The target is prefoldin subunit alpha from Parvarchaeum acidophilus: MEIDEEKLSNQLMEIEYIRRELENYVNALNSLQATQDNIARALDGLSGLKSNNDILIPYAQDIFIKGMIKEVDTALVGIGSGIFKSFSFKELKDKLEKDFSEVSENINSIASTIQSLQERGAKLEEEANKLYESYQSSLR

The starting binder is an antibody Fv: VH: EVQLVQSGRGLVRPGGSLRLSCAASGFTFSLYAMSWVRQGPGMGLEWVSTISPSGDKTYYVDSVKGRFTISRDNSKDTLFLHMTSLRAEDTAVYYCAKDRSGFGIIVTLDSWGQGTLVTVSS VL: DIVMTQSPSTLSASVGDRVTITCRASQSILFEVAWYQQKPGKAPKLLMYKASTLHTGVPSRFSGSGSGTEFTLTISSLQTDDFATYYCQKSLGYPLTFGPGTKVEIK

In silico complex, binder last:
């Protein structure tokens, strides 16, 4: 009777631990998917950049000013710690494709971990349901 | 960020049928159990049904078993409640709600839809 | 099935009052109680779970305690935003059951 309650409490604690880990991994997955989408948009947009094209420059909320693309040879790319490096568009495309691949690998790894946590959680749920039914019977 | 947008109200005669829908956004829908909870006029909350993340397990309050079917379409992030053989006592506001986690033995509903009024009257 | 009860059914209070609402389960549900707040015409909102864990964004004037069969929700200093109906919920096992509610009204 006391042993059944202690076992059930321990299982519910383990289930809650898995629930919190799952939330953390799902948040990480969502963040990586957003990053991957940004990289895909950047790759898609590279072929559309042309010298002397008119562009709209965001100035403030709901306010734009007109600008023009002066050169489409290179771009300044942040490489960490506030440092920027000049890349040719060929180098930038190669970098973005590599970044996309790396993010995709991380997405797959996190998705696999999420699936493992869900499977383990489902097994613990079945065990806890049986123990809870036994616990309820012992209180009658 | 989490949003659950429900279908509009329904008016049905006794014995009739109605299908409620709940469109989810702002979270990975397929990872969470989902529930329906109803509230009769001037009444408290009553749990109606829960569906597992994959849809392979469903649970119902005894008063609706055999008449109501909970389902989900994870490709469209949508939850459904198909109600048949409706009775006057089924008149209520129906809420869809998201479980805080994906496991069924502990259910805490951390996000709720706006509610759908279902009126069953002759 | 486990029956959830609440007391009082209605509570009249003034801004600044300390308010305590009691929820009882007919059998032990360990610490697996959730509390919800509902205002007229609105969906319920989760306040806390596991008897005493505050949900994200809930003001610290809300607190909970209890285990087994008796649980309390306390508002340390009632604010105008806190006039609502409060429900406890058995969150462990099926069927899920709610208490009948406690309406907190302005005095």
């Amino acid at each position: 009777m006391e042993i059944d309650e202690e076992k059930l409490s321990n299982q519910l604690m383990e289930i809650e631990y898995i629930r919190r880990e799952l939330e953390n991994y799902v948040n990480a997955l969502n963040s990586l998917q957003a990053t991957q989408d940004n990289i895909a948009r950047a790759l898609d947009g590279l072929s559309g950049l042309k010298s002397n094209n008119d562009i709209l420059i965001p100035y403030a909320q709901d306010i734009f000013i007109k600008g023009m693309i002066k050169e489409v040879d290179t771009a300044l790319v942040g490489i960490g710690s506030g440092i920027f490096k000049s890349f040719s568009f060929k180098e930038l495309k190669d970098k973005l494709e590599k970044d996309f691949s790396e993010v995709s690998e991380n997405i797959n790894s996190i998705a696999s971990t999420i699936q493992s946590l869900q499977e383990r959680g489902a097994k613990l749920e079945e065990e806890a349901n049986k123990l809870y039914e036994s616990y309820q019977s012992s209180l009658r | 960020e989490v949003q659950l947008v429900q279908s509009g109200r329904g008016l049905v005669r006794p014995g009739g049928s109605l299908r409620l829908s709940c469109a989810a956004s702002g979270f990975t829908f397929s990872l969470y159990a989902m529930s329906w909870v109803r509230q009769g006029p001037g009444m408290g909350l009553e749990w109606v049904s829960t569906i597992s993340p994959s849809g392979d397990k469903t649970y119902y309050v005894d008063s609706v078993k055999g008449r109501f079917t909970i389902s989900r379409d994870n490709s469209k992030d949508t939850l459904f409640l198909h109600m048949t053989s409706l009775r006057a006592e089924d008149t209520a506001v129906y809420y869809c709600a998201k479980d805080r986690s994906g496991f069924g033995i502990i259910v805490t509903l951390d996000s709720w839809g706006q509610g759908t009024l279902v009126t069953v009257s002759s | 099935d486990i029956v959830m009860t609440q007391s009082p059914s209605t509570l009249s209070a003034s801004v600044g009052d300390r308010v305590t609402i009691t929820c009882r389960a007919s059998q032990s549900i360990l610490f697996e109680v959730a509390w919800y707040q509902q205002k007229p015409g609105k969906a319920p909102k989760l306040l806390m779970y596991k008897a005493s864990t505050l949900h994200t964004g809930v003001p610290s004037r809300f607190s909970g305690s209890g285990s087994g069969t008796e649980f309390t929700l306390t508002i340390s200093s009632l604010q105008t935003d806190d006039f609502a109906t409060y429900y406890c919920q058995k969150s462990l096992g099926y069927p899920l059951t709610f208490g009948p509610g406690t309406k907190v009204e302005i005095k």

The site is mostly helical and draws on two stretches of the target, roughly Glu5 to Gln33 and Ile114 to Arg140. In the starting design, heavy-chain CDR-H3 occupies the middle, around target Arg19, Leu22 and Glu125. CDR-H1 lies toward target Val26, while the light chain covers the other end, around target Leu12, Tyr132 and Tyr135. Numbering is sequential along each chain. All structures and outcomes here come from prediction, and none has been measured. Each variant is compared with the baseline, the best design up to that point.

The first variant puts methionine in place of heavy-chain Thr28, and is predicted to be tolerated, with no clear gain. The threonine only grazes target Val26 and Asn30, whereas the longer methionine reaches target Leu29. Meanwhile heavy-chain Leu31 loses contact with target Val26, and light-chain Gln27 loses its hydrogen bond to target Gln136, which may offset the new packing. The starting design remains the baseline.

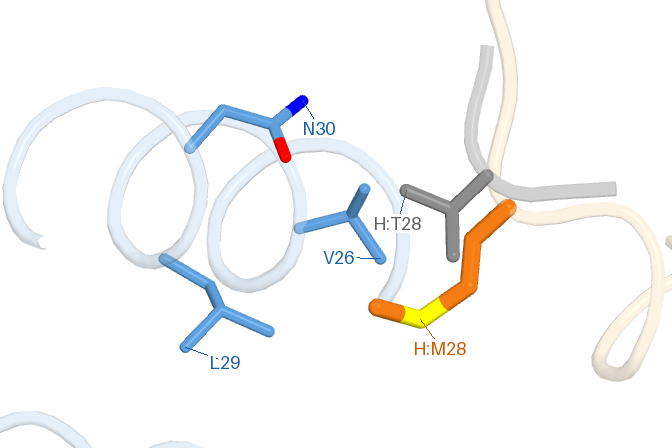
Methionine in place of heavy-chain Thr28, with the old side chain gray, the new one orange, and target Val26, Leu29 and Asn30 blue. Dashes in these pictures mark polar contacts in a single prediction; the text counts only contacts that most of the models share.

The next variant combines three heavy-chain replacements: methionine in place of Thr28, tyrosine in place of Leu31 and serine in place of Arg100. It is favored by the calculation. The methionine now lies against target Val26, Leu29 and Asn30, and the tyrosine keeps the leucine's contacts with target Val26 and Ile114 while adding Leu29. The arginine forms salt bridges with target Glu16 and Glu23 but sits close to the like charge of Arg19; serine gives up the bridges and hydrogen bonds to that target arginine instead. Fuller hydrophobic packing and relief of repulsion are both plausible causes, though their shares cannot be separated. All three replacements enter the baseline.

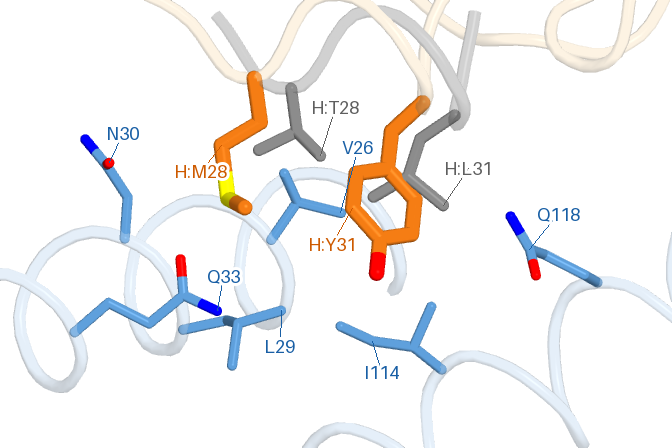
Tyrosine in place of heavy-chain Leu31 and methionine in place of heavy-chain Thr28, with target Val26, Leu29, Asn30 and Ile114.

Arginine in place of heavy-chain Ile106, glutamine in place of heavy-chain Val107 and valine in place of light-chain Lys90 are together predicted to be damaging. The isoleucine rests against target Leu12 and Arg19. The arginine instead bonds to the backbone of target Leu12 and pairs with Glu16, and heavy-chain Ser100 loses its bond to target Arg19. The other two positions go from marginal contact to nothing persistent. A salt bridge may be poor compensation for nonpolar packing here, although the other replacements could also disturb the loops.

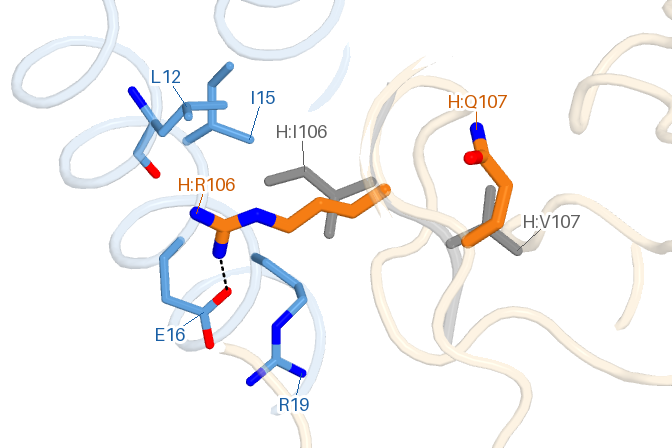
Arginine in place of heavy-chain Ile106 and glutamine in place of heavy-chain Val107, with target Leu12, Ile15, Glu16 and Arg19.

A variant with tryptophan in place of heavy-chain Ser100 and serine in place of heavy-chain Ile105 is disfavored by the calculation. The tryptophan trades a hydrogen bond to target Arg19 for one to Glu23, and spreads over Glu16, Arg19 and Arg20. The new serine adds a hydrogen bond to target Glu125 but lacks the isoleucine's reach to Ala128 and Asn129. Heavy-chain Ile106 also comes away from target Leu12. Lost hydrophobic cover may outweigh the added contact with charged residues, but neither replacement is tested alone.

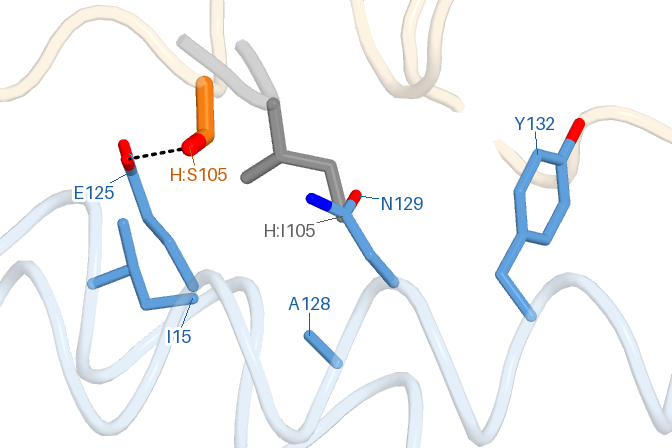
Serine in place of heavy-chain Ile105, with target Glu125, Ala128 and Asn129.

Histidine in place of heavy-chain Tyr31, paired with aspartate in place of light-chain Ser28, is predicted to be severely damaging. The histidine stays against target Ile114 and hydrogen bonds to Gln118, but gives up the tyrosine's contacts with Val26 and Leu29. The aspartate preserves the serine's interactions with target Tyr135 and Gln136. Elsewhere, heavy-chain Gly104 loses its backbone bond to target Glu125. Uncovering the hydrophobic patch is a possible cause, and the added negative charge may carry a cost that the contacts do not show.

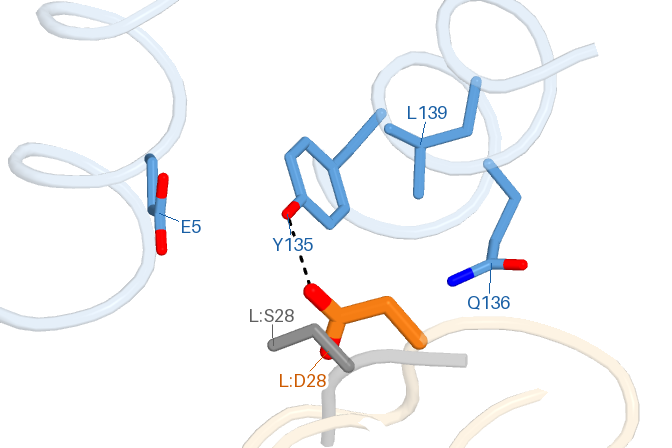
Aspartate in place of light-chain Ser28, with target Glu5, Tyr135, Gln136 and Leu139.

Another variant carries aspartate in place of heavy-chain Phe103, glutamine in place of light-chain Tyr49 and valine in place of light-chain Leu92. It is strongly disfavored by the calculation. The Fv cannot be placed reliably on the target, so the new contacts are unknown. In the baseline, the phenylalanine sits among target Ile18, Leu22 and Gly121, the leucine meets target Leu12 and Tyr132, and the tyrosine only brushes target Glu16. A carboxylate in the phenylalanine's nonpolar seat is the natural suspect, though that is an inference from chemistry.

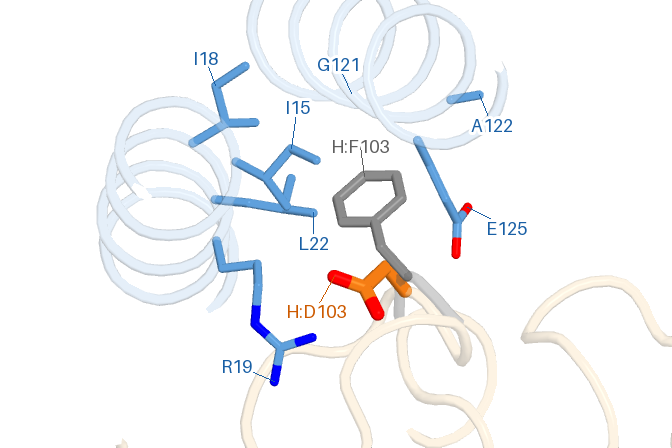
Aspartate in place of heavy-chain Phe103, laid onto the baseline's pose, with target Ile15, Ile18, Leu22 and Gly121.

Histidine in place of heavy-chain Asp99, on its own, is predicted to be advantageous. The aspartate forms a salt bridge with target Arg19, while the histidine makes no lasting contact with the target. Heavy-chain Ser100 also loses its bond to that arginine, but heavy-chain Ile105 and Ile106 both gain contact with target Ile15, and heavy-chain Asp110 is no longer near the like charge of target Glu23. The benefit therefore seems indirect, perhaps from CDR-H3 settling its hydrophobic residues more closely against the helix. The histidine is carried forward.

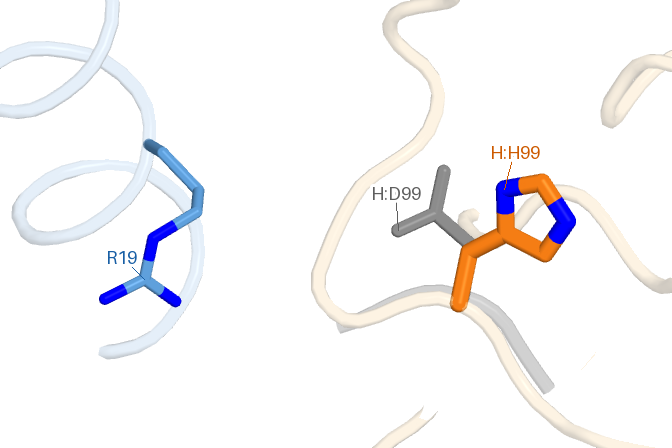
Histidine in place of heavy-chain Asp99, with target Arg19.

Next come glutamate in place of heavy-chain Gly102 and isoleucine in place of light-chain Leu92, a pair favored by the calculation. Where the glycine has no consistent partner, the glutamate lies along target Gln118 and hydrogen bonds to it, a natural match of carboxylate and amide. The isoleucine touches target Leu12 and Tyr132, just as the leucine does. Nearby, light-chain Gln27 and Ser28 gain hydrogen bonds to target Gln136, and light-chain Phe31 reaches target Ser9. Either replacement could be responsible, and both join the baseline.

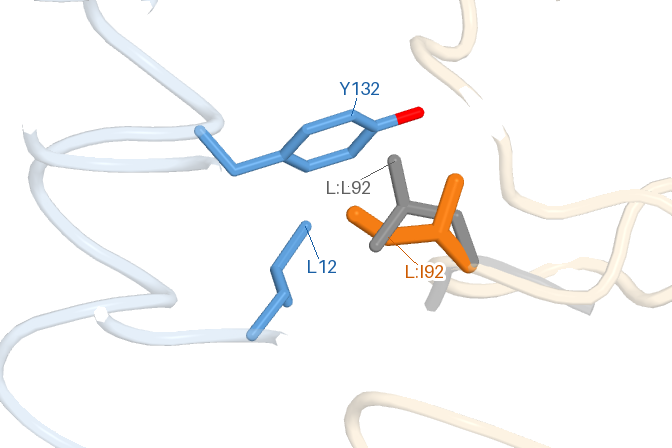
Isoleucine in place of light-chain Leu92, with target Leu12 and Tyr132.

Leucine in place of heavy-chain Ile105 is predicted to be tolerated, leaving the design about level. Both isomers make the backbone hydrogen bond to target Glu125 and lie across Glu125, Ala128 and Asn129. This suggests that aliphatic bulk matters more here than the position of the branch. The baseline keeps its isoleucine.

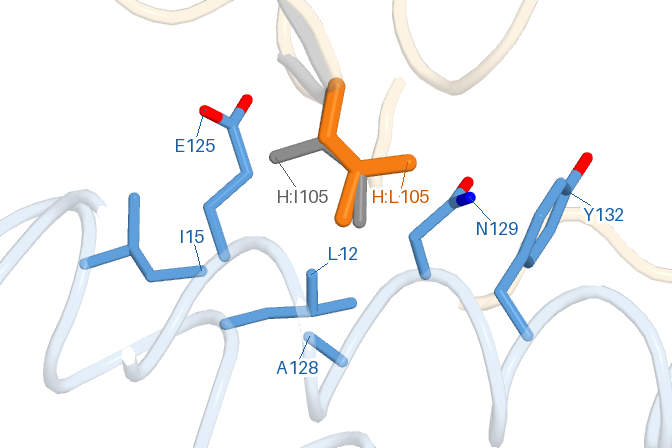
Leucine in place of heavy-chain Ile105, with target Glu125, Ala128, Asn129 and Tyr132.

With tyrosine in place of heavy-chain Phe103, the design is disfavored by the calculation. In this baseline the phenylalanine nestles between the two target stretches, against Ile15, Ile18, Leu22, Gly121 and Glu125. The tyrosine keeps none of that and merely skims target Arg19, while heavy-chain Ile106 loses target Ile15. Since the only chemical difference is a hydroxyl, the pocket probably lacks either the room or a hydrogen-bonding partner for it.

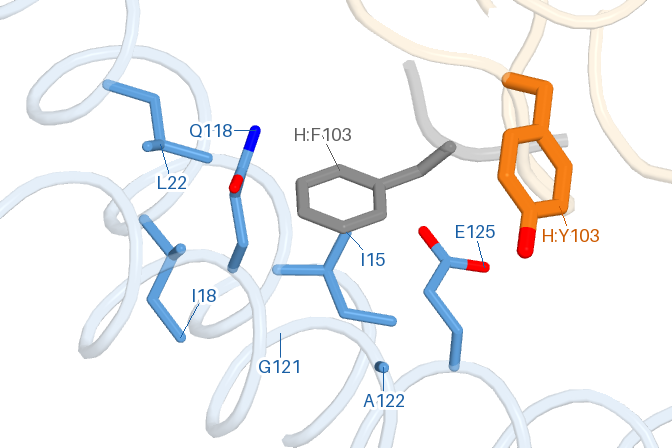
Tyrosine in place of heavy-chain Phe103, with target Ile15, Ile18, Leu22, Gly121 and Glu125.

Proline in place of heavy-chain Tyr31, together with leucine in place of light-chain Glu32, is predicted to be damaging. The tyrosine's contacts with target Val26 and Ile114 disappear, the proline supplies no steady substitute, and heavy-chain Met28 loses target Leu29. The leucine does sit more fully against target Leu12 than the glutamate. The loss at CDR-H1 plausibly dominates, as proline both removes the aromatic ring and constrains the backbone.

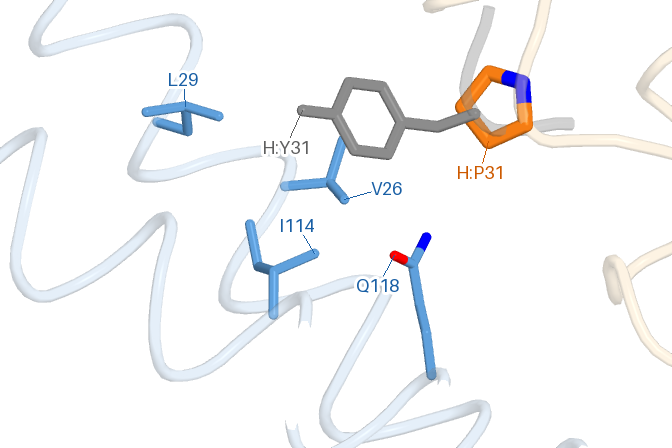
Proline in place of heavy-chain Tyr31, with target Val26, Leu29, Ile114 and Gln118.

Histidine in place of heavy-chain Tyr31, this time alone, is disfavored by the calculation. The smaller, more polar ring leaves target Val26 and Ile114 and makes only glancing contact with Gln118. Heavy-chain Met28 also loses target Leu29 and Asn30, and heavy-chain Glu102 no longer lies against target Gln118. This variant isolates the value of the tyrosine, which appears both to cover the hydrophobic patch and to help position the residues around it.

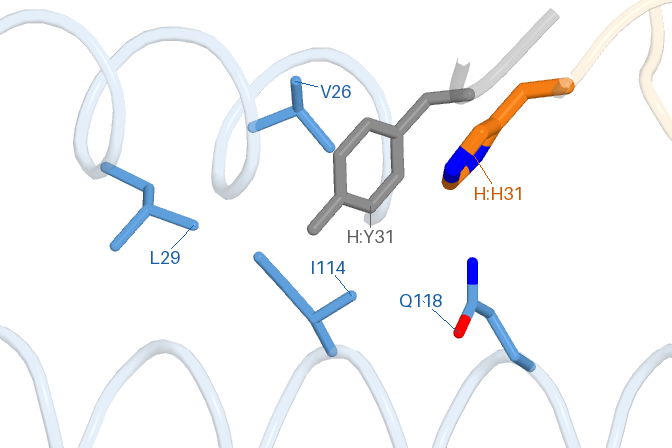
Histidine in place of heavy-chain Tyr31, with target Val26, Leu29, Ile114 and Gln118.

In the framework, phenylalanine in place of light-chain Tyr49 is predicted to be tolerated. Either ring sits at the fringe of the interface, just within reach of target Glu16 and Arg19, and no other contact changes. The hydroxyl seems to contribute little, and the baseline stays as it is.

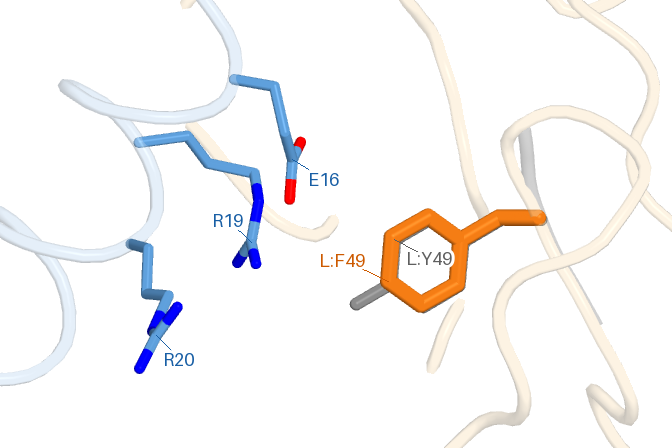
Phenylalanine in place of light-chain Tyr49, with target Glu16, Arg19 and Arg20.

A further variant has threonine in place of heavy-chain Met28, leucine in place of heavy-chain Ile105 and leucine in place of light-chain Ile92. The combination is predicted to be damaging. Threonine retains only a trace of the methionine's contact with the target patch of Val26, Leu29 and Asn30. Both leucines keep their predecessors' contacts, and the heavy-chain one adds target Leu12, but light-chain Gln27 and Ser28 lose their bonds to target Gln136. Because the heavy-chain leucine is tolerated alone, the two returns to starting residues are the likelier cause, singly or together.

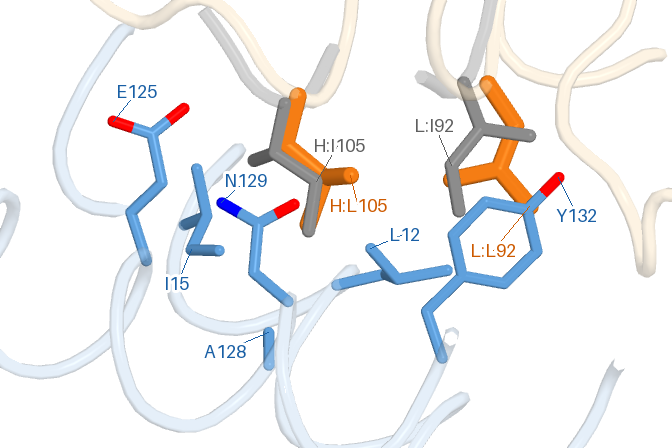
Leucine in place of both heavy-chain Ile105 and light-chain Ile92, with target Leu12, Glu125, Ala128, Asn129 and Tyr132.

Glycine in place of heavy-chain Tyr31, valine in place of heavy-chain Ile106 and arginine in place of light-chain Lys50 make a variant that is disfavored by the calculation. Glycine leaves target Val26 and Ile114 without the tyrosine's ring, and heavy-chain Met28 loses its packing as well. The shorter valine scarcely reaches target Leu12, where isoleucine covers both Leu12 and Ile15. The arginine keeps the lysine's contact with target Glu16 and adds Met13, apparently too little to make up for the nonpolar surface lost from the heavy-chain loops.

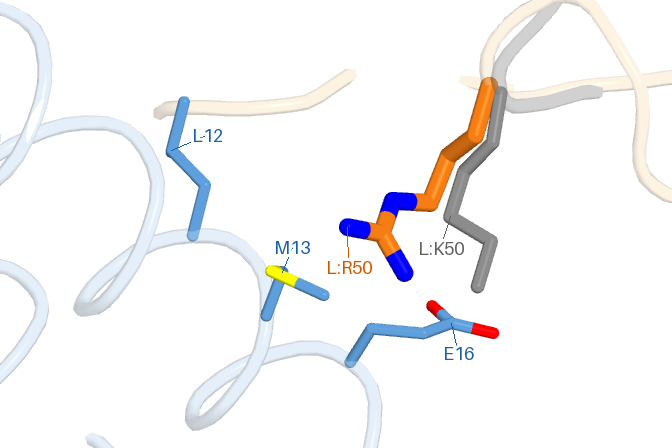
Arginine in place of light-chain Lys50, with target Leu12, Met13 and Glu16.

The best design overall is the standing baseline, which the calculation strongly favors over the start and models with a confident interface. Its heavy chain has methionine in place of Thr28, tyrosine in place of Leu31, histidine in place of Asp99, serine in place of Arg100 and glutamate in place of Gly102. Its light chain has isoleucine in place of Leu92.

The final sequence is: VH: EVQLVQSGRGLVRPGGSLRLSCAASGFMFSYYAMSWVRQGPGMGLEWVSTISPSGDKTYYVDSVKGRFTISRDNSKDTLFLHMTSLRAEDTAVYYCAKHSSEFGIIVTLDSWGQGTLVTVSS VL: DIVMTQSPSTLSASVGDRVTITCRASQSILFEVAWYQQKPGKAPKLLMYKASTLHTGVPSRFSGSGSGTEFTLTISSLQTDDFATYYCQKSIGYPLTFGPGTKVEIK

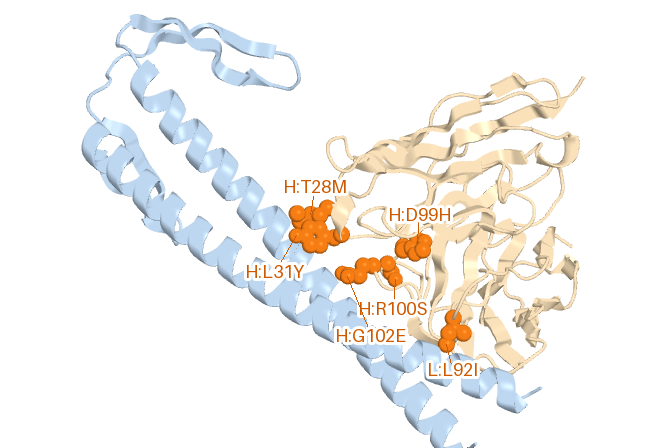
The whole final complex, with the target pale blue, the binder pale orange and the side chains that differ from the start as orange spheres.

Against this target, the predictions favor hydrophobic cover along the helices, supported by hydrogen bonds. At the center, they favor phenylalanine at heavy-chain 103, between target Ile15, Ile18, Leu22 and Gly121. Beside it, they favor isoleucine or leucine at heavy-chain 105 and isoleucine at heavy-chain 106, with the loop backbone bonded to target Glu125. At one end, heavy-chain Tyr31 covers target Val26 and Ile114, accompanied by heavy-chain Met28, which brings no clear gain alone. At the other, light-chain Leu30, Phe31 and Ile92 cover the surface around target Leu8, Leu12 and Tyr132. The favored design also bonds to target Gln118 through heavy-chain Glu102, and to target Gln136 through light-chain Gln27 and Ser28.

The predictions argue against adding polarity at heavy-chain 103 and against smaller residues at heavy-chain 31. On the weaker evidence of combined replacements, they also discourage short or charged side chains at heavy-chain 106 and a small polar one at heavy-chain 105. Salt bridges to target Glu16, Arg19 and Glu23 appear dispensable: the favored design has none, and the predictions give no reason to sacrifice nonpolar packing to make one.